Designing a minibinder for an Enterobacterales carrier domain-containing protein

The starting design is a 76-residue minibinder that lays two helices against a mostly helical face of its target, a carrier domain-containing protein from Enterobacterales. Every structure and binding outcome described here is a computational prediction, not a measurement.

Target: MEMTTQLYTAIRATIADAKDMEIEQIQPETTLGALQLDSLDYVELMVLAKRDFKKNINIDTIAASPDMSLATLCQLVADAPNTGGAA

Starting design: SRPSWRELSYEENRRIFVERTPELFLEIKAAEAESGEGSGEVSEEEMSAFMSEMLPFFERRMAIYAAEAAAEAAAQ

Structure prediction before any mutation:
């Protein structure tokens, strides 16, 4: 499975659970602004990226981009610097 | 379900953030231990450094939300 597909699946599920949304309400074209994410939601995404995908993301940049789609976020995470292992 | 951050006071939002964010950091450390990439132990210094980054992020988001609410009110 492609990393971006795995990221999408994980991020979508995390948001649906955190915001008490039906999974079908969240689609690749859904913008971050439309999800009404709070500070803790962004930290959860950062933790997911690092914990499950070994990626370091800048949550300030992501939070400043409300027009970013979920699909774009997944690509941004996939392209992010790796944690620890790659020095 | 969790109340919207718009329905909670600043102090309530801060309390929730301060309570939950350390738990998330511990999840990172636990995952590292499971994959053999660390001991899973978290020093006070590591936790303090993490929270020193996350609390200012929380404050910046709260300031933005307040500015957005003020702009919405002015537009009415």
């Amino acid at each position: 499975m492609e990393m971006t597909t795995q990221l999408y699946t994980a991020i979508r599920a995390t948001i649906a659970d955190a915001k008490d949304m039906e999974i079908e309400q969240i689609q690749p074209e859904t913008t971050l602004g439309a999800l009404q994410l709070d500070s803790l939601d962004y930290v959860e995404l950062m933790v997911l990226a690092k914990r499950d995908f070994k990626k370091n993301i800048n949550i300030d940049t992501i939070a400043a981009s409300p027009d970013m789609s979920l699909a774009t976020l997944c690509q941004l995470v996939a392209d992010a610097p790796n944690t620890g292992g790659a020095a | 379900s969790r109340p919207s951050w718009r329905e909670l006071s600043y102090e309530e939002n801060r309390r929730i953030f301060v309570e939950r964010t350390p738990e998330l950091f511990l999840e990172i450390k636990a995952a590292e231990a499971e994959s053999g990439e660390g001991s899973g132990e978290v020093s006070e210094e590591e936790m303090s450094a993490f929270m020193s980054e996350m609390l200012p992020f929380f404050e910046r988001r709260m300031a933005i939300y307040a500015a957005e609410a003020a702009a919405e009110a002015a537009a009415q």

The binder's first helix sets F17, L24 and I28 along target L40, V43 and V47, while its second brings F50, M54 and F57 to a patch that includes target Y42, V43, M46 and I59. Salt bridges surround this nonpolar centre, joining binder R2 to target D38 and D41, binder E27 to target R51, binder E37 to target K54, and binder R60 to target D60. All substitutions are in the binder, and each round is built on and compared with the best design so far.

Round 1. After S35D and S39T, does the binder attach better than before?

Prediction: No, about as before. In the first helix, D35 turns a glancing contact with target K54 into a salt bridge, while the binder's loop position 39 stays off the target. The new bridge may add little because binder E37 already pairs with that lysine. Neither substitution is kept.

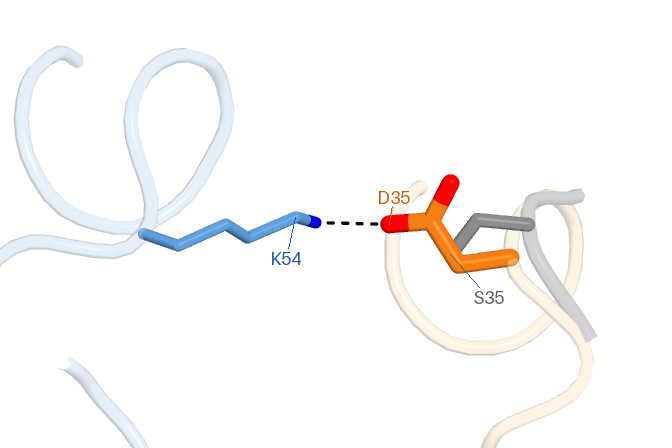
S35D beside target K54, with the old side chain in gray, the new one in orange and the target in blue. Only one of the repeated predictions is pictured each time, with dashes for its possible hydrogen bonds; the description keeps to bonds found in a majority of the models.

Round 2. How do W5P and Y65L alter the interaction with the target?

Prediction: The modelled interaction is enhanced. Proline rests against target D38 as tryptophan did, and L65, in the second helix, gives up the tyrosine's hydrogen bond to the backbone of target L37. These contacts do not explain the gain, though proline might steady its loop. Both substitutions carry forward.

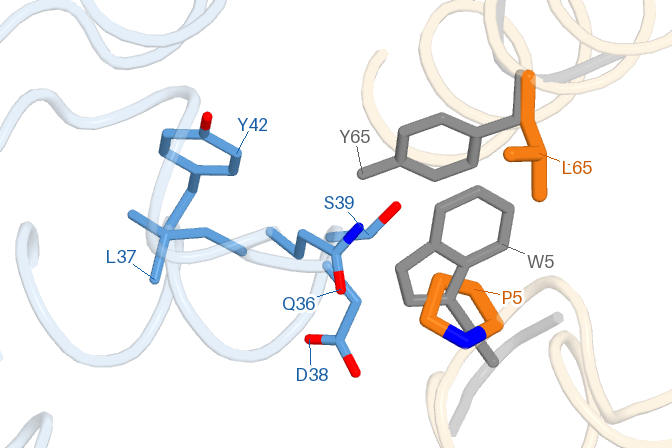
W5P and Y65L with target Q36, L37, D38, S39 and Y42.

Round 3. Do E59R and R61Q weaken or strengthen the association?

Prediction: They are expected to strengthen it. In the second helix, position 59 has no lasting contact either way. Q61 only grazes target S39, Y42 and A63, losing the arginine's hydrogen bond to the A63 backbone, so the contacts offer no clear reason for the improvement. Both are kept.

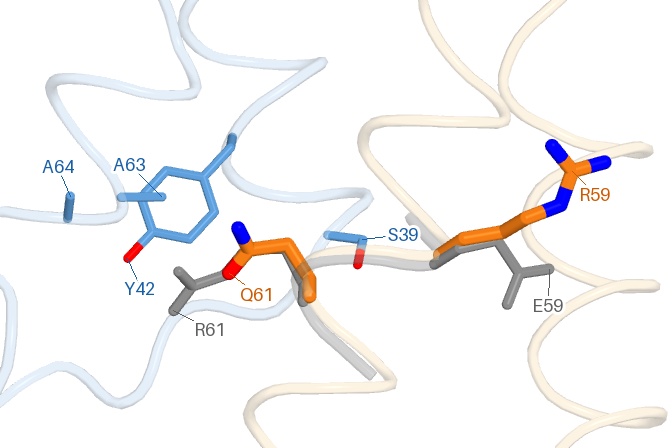
R61Q and E59R with target S39, Y42, A63 and A64.

Round 4. How does the variant with P5W and Q61E compare in affinity with the best design so far?

Prediction: Its computed affinity falls far short. The restored tryptophan meets target D38 as proline does, and E61 leans on target A63. A new negative charge may be unwelcome on a face bearing target D38 and D60, but losing the proline could also matter. Both are discarded.

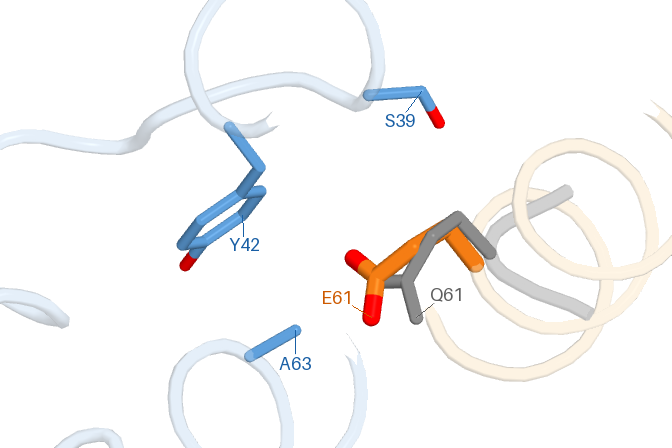
Q61E with target S39, Y42 and A63.

Round 5. Do R2H and A31W favour binding or disfavour it?

Prediction: They strongly disfavour it in the model. W31 adds a hydrogen bond to the backbone of target R51 and reaches target K54. However, H2 loses the arginine's salt bridges to target D38 and D41, and binder M54 slips off target V43. Histidine, shorter and mostly neutral, probably serves the acidic pair poorly. Neither is kept.

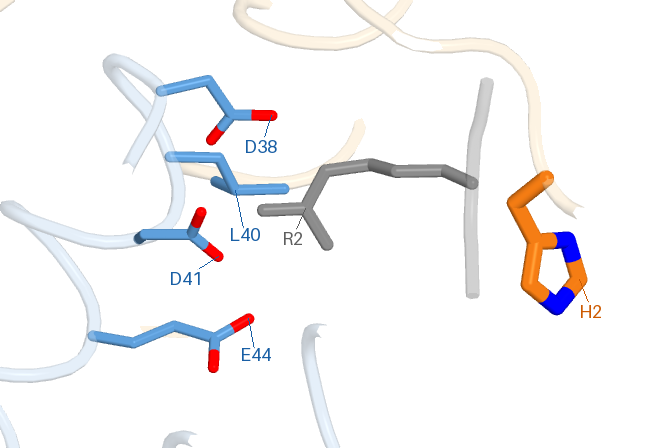
R2H with target D38, L40, D41 and E44.

Round 6. With E7D and P56G, does the binder attach better?

Prediction: Yes, it is predicted to attach better. Neither loop position 7 nor position 56 in the second helix has a steady hold on the target, before or after. Removing a proline could let the helix settle differently, but the contacts leave the cause open. Both carry forward.

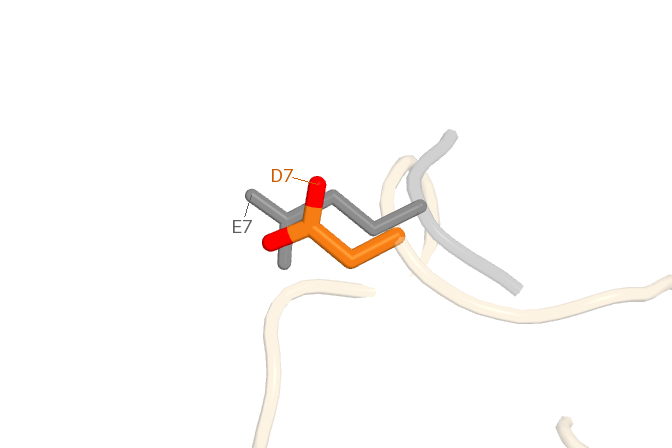
E7D, with no target residue near enough to draw.

Round 7. What do L24T and R60N do to the interaction?

Prediction: The computed interaction is greatly diminished. T24 still meets target V43 and V47 but lacks the leucine's contact with target E44, and neutral N60 cannot keep the salt bridge to target D60. Less nonpolar surface and a missing charge pair could both contribute. The design keeps L24 and R60.

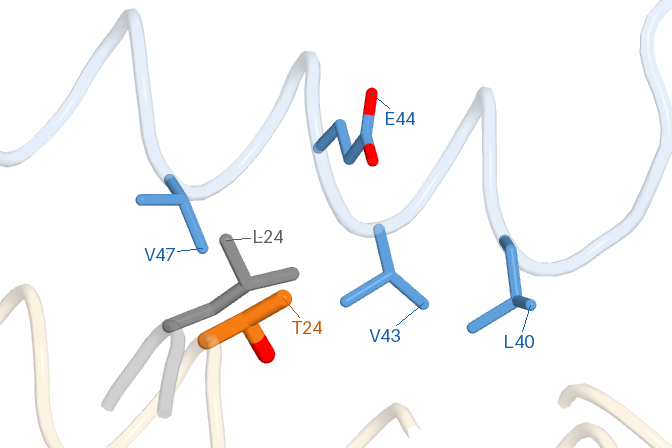
L24T with target L40, V43, E44 and V47.

Round 8. Do S1D and E37D weaken or strengthen the association?

Prediction: They weaken it sharply in the model. D37 preserves the loop's salt bridge to target K54, but D1 puts a negative charge beside target D20, where serine previously rested. Repulsion between the aspartates is the likelier cause, although it is not tested alone. Both are dropped.

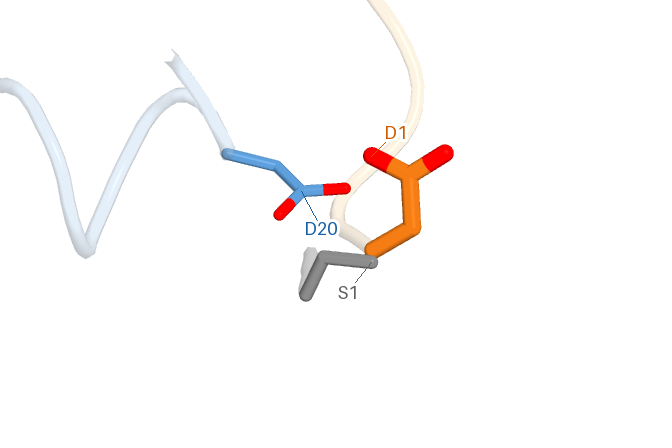
S1D beside target D20.

Round 9. How does affinity with P22A and A69L compare with that of the best design so far?

Prediction: The variant comes out ahead in predicted affinity. Neither position, in the first and second helix respectively, engages the target. Elsewhere, binder Q61 settles against target S39 while binder A31 leaves target R51, suggesting an indirect effect on how the helices sit. Both are kept.

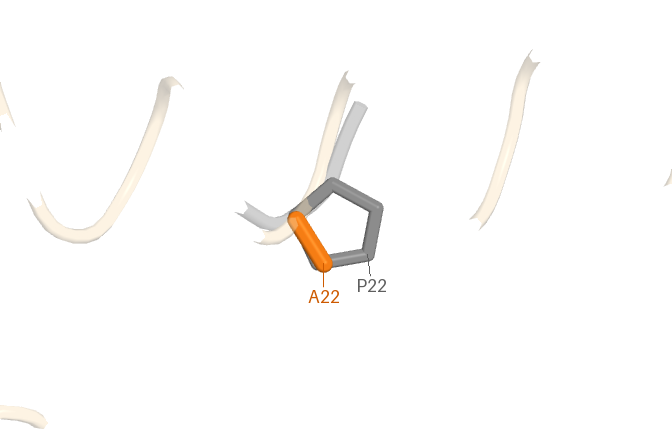
P22A, with no target residue close enough to show.

Round 10. Do L24R and F50H favour binding or disfavour it?

Prediction: They are expected to disfavour it. R24 retains the leucine's contacts with target E44 and V47 and adds a salt bridge to that glutamate. Yet H50 only brushes target M46, which phenylalanine lay against, and binder M54 loses target V43. The added bridge apparently cannot offset a more polar centre. Neither is kept.

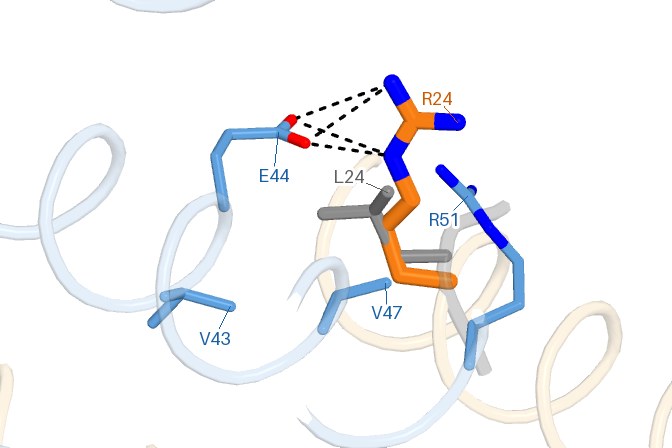
L24R with target V43, E44, V47 and R51.

Round 11. After A22P and G56S, does the binder attach better?

Prediction: No, it is modelled to attach about as before. Both positions remain off the interface. Binder S1 gains contact with target K19, while binder R20 loses a salt bridge to target E44 and binder Q61 loses target S39. Proline's harmless return hints that A69L mattered more in round 9, though G56S clouds the comparison. The design is unchanged.

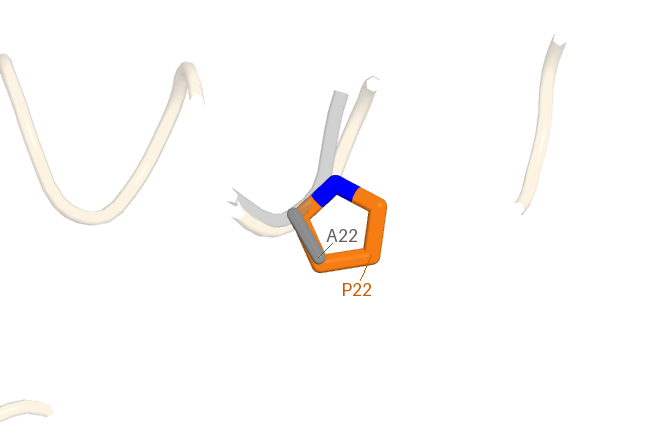
A22P, with no target residue within drawing range.

Round 12. How do E27D and F57R alter the interaction?

Prediction: The modelled interaction is diminished. D27 maintains the salt bridge to target R51. R57 gains a salt bridge to target D60 and a backbone hydrogen bond with target S39, but abandons the ring's contacts with target Y42, V43 and A63. That largely nonpolar patch probably suits phenylalanine better. Both are discarded.

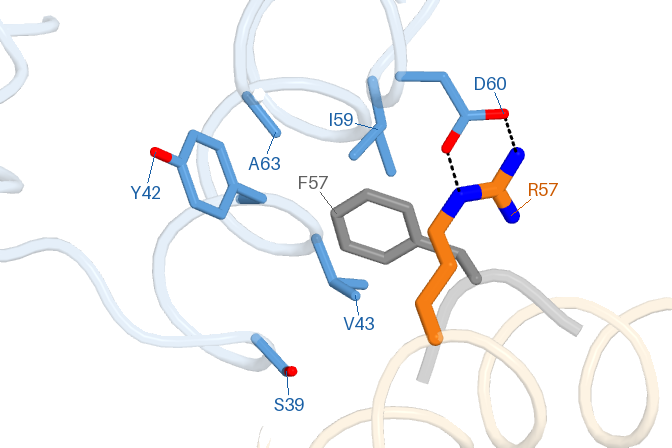
F57R with target S39, Y42, V43, I59, D60 and A63.

Round 13. Do F17L and L24W weaken or strengthen the association?

Prediction: They are predicted to weaken it. W24 extends its reach to target L40 and V43, but L17 holds only target L40, losing target S39 and V43. The salt bridges from binder R20 and E37 also disappear, as does a hydrogen bond from binder S1 to target D20. Moving bulk along the helix may disturb its fit. Neither is kept.

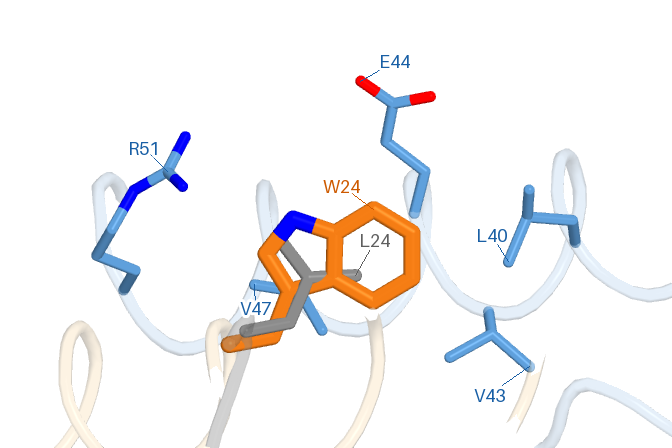
L24W with target L40, V43, E44, V47 and R51.

Round 14. How does the variant with F17A and F50S compare in affinity with the best design so far?

Prediction: Its expected affinity falls far short. A17 merely skims target L40, and S50 loses target M46. Binder M54 also parts from target I59, and binder E37 loses its bridge to target K54. Removing a ring from each helix probably leaves the nonpolar centre poorly covered. Both phenylalanines stay.

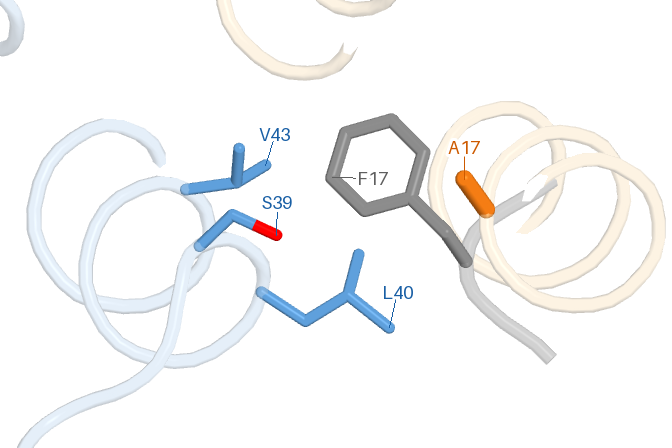
F17A with target S39, L40 and V43.

Round 15. Do R2K and F57Y favour binding or disfavour it?

Prediction: They disfavour it in the model. K2 keeps the bridges to target D38 and D41 but loses target L40. Y57 forms a hydrogen bond to the backbone of target S39 while giving up target Y42, D60 and A63, and binder S1, F17 and E37 also lose contacts. Preserving charge and aromatic character seems insufficient when shape changes. Both are dropped.

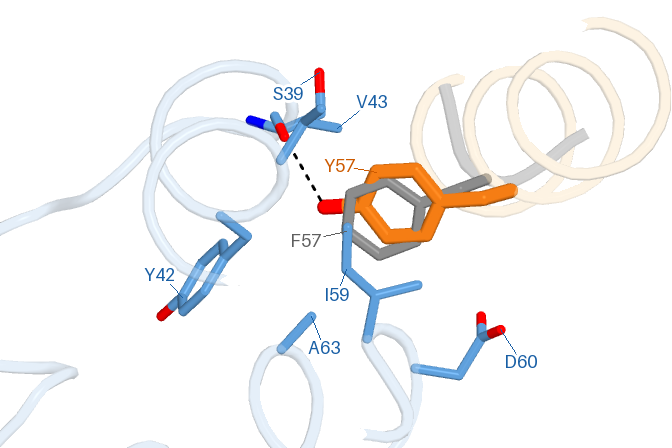
F57Y with target S39, Y42, V43, I59, D60 and A63.

Round 16. With S1I and L24A, does the binder attach better?

Prediction: No, it is predicted to attach far less well. Isoleucine lacks the serine hydroxyl, and the hydrogen bond to target D20 goes. A24 scarcely reaches target V43 and V47, and binder M54 and I28 lose their respective contacts with those valines. Leucine may support the packing around it, though either substitution could be costly. Neither is kept.

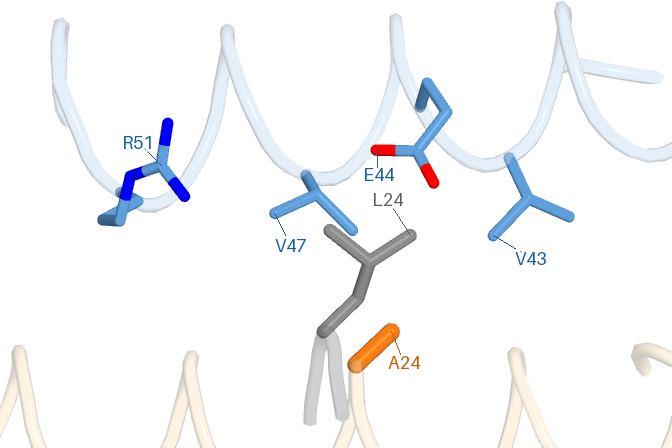
L24A with target V43, E44, V47 and R51.

Round 17. What effect do F17L and F58W have on the interaction?

Prediction: The computed interaction is diminished. In the second helix, W58 makes fuller contact with target S39 than phenylalanine does, but L17 again loses target S39 and V43. Both variants containing F17L fare worse, which suggests, without isolating it, that leucine cannot replace this ring. Both substitutions are discarded.

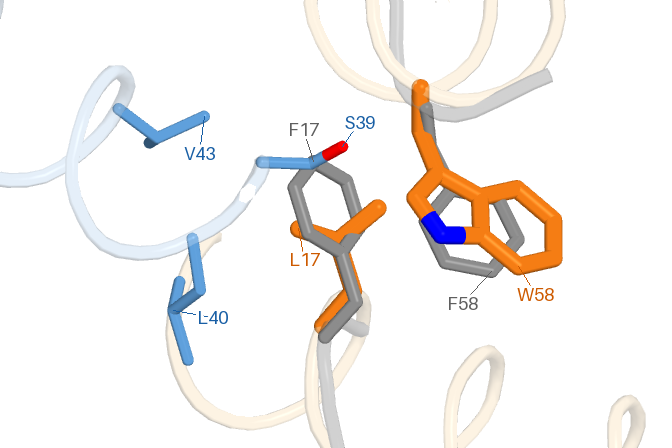
F17L and F58W with target S39, L40 and V43.

Round 18. Do P5N and F17I weaken or strengthen the association?

Prediction: They are expected to weaken it greatly. N5 stays against target D38 and adds hydrogen bonds to the side chain and backbone of target S39, while I17 loses target V43. Poorer nonpolar coverage, a looser loop without proline, or both may outweigh the new bonds. Neither is kept.

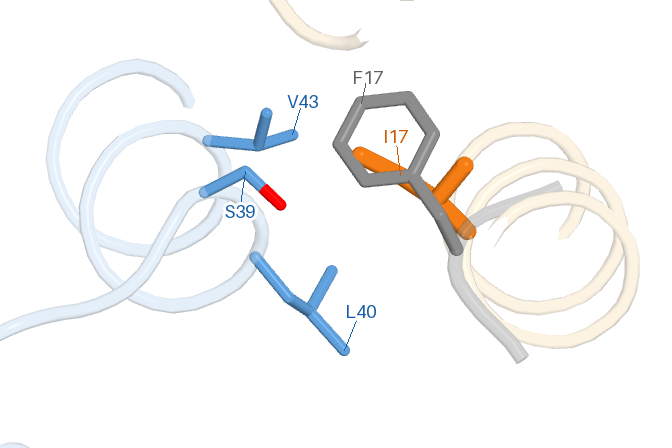
F17I with target S39, L40 and V43.

The best design overall comes from round 9 and is predicted to bind far better than the start, with a confidently modelled interface. It carries W5P, E7D, P22A, P56G, E59R, R61Q, Y65L and A69L.

Final design: SRPSPRDLSYEENRRIFVERTAELFLEIKAAEAESGEGSGEVSEEEMSAFMSEMLGFFRRQMAILAAELAAEAAAQ

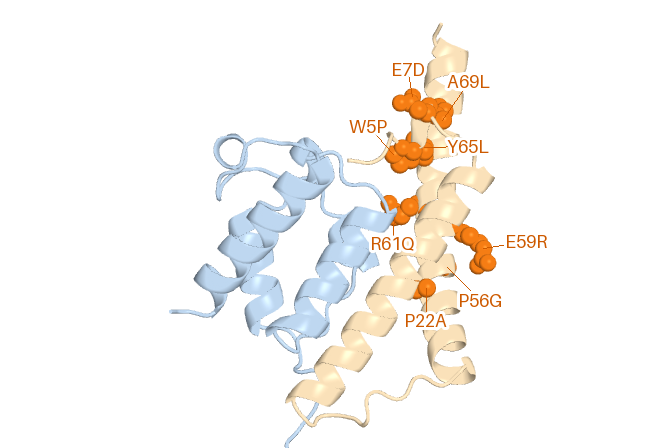
The final complex, with the target in pale blue, the binder in pale orange and the side chains that differ from the start as orange spheres.

For this target, the predictions favour a closely fitted nonpolar centre. That means binder F17 over target S39, L40 and V43, binder L24 and I28 beside target V47, binder F50 and M54 at target M46, and binder F57 across target Y42, V43, I59 and A63. Every variant altering binder position 17, 24, 50 or 57 fares worse, although substitutions always come in pairs, so individual blame remains an inference.

Around that centre, the predictions favour complementary polar side chains: binder R2 at target D38 and D41, binder R20 at target E44, binder R60 at target D60, acidic residues at binder 27 and 37 facing target R51 and K54, and binder S1 at target D20. They also favour designs with binder P5 and Q61, and every improving pair includes a position that ends up off the interface, so the supporting scaffold deserves attention. They argue against adding negative charge near the target's aspartates, shrinking the central side chains, or trading nonpolar fit for an extra hydrogen bond or salt bridge.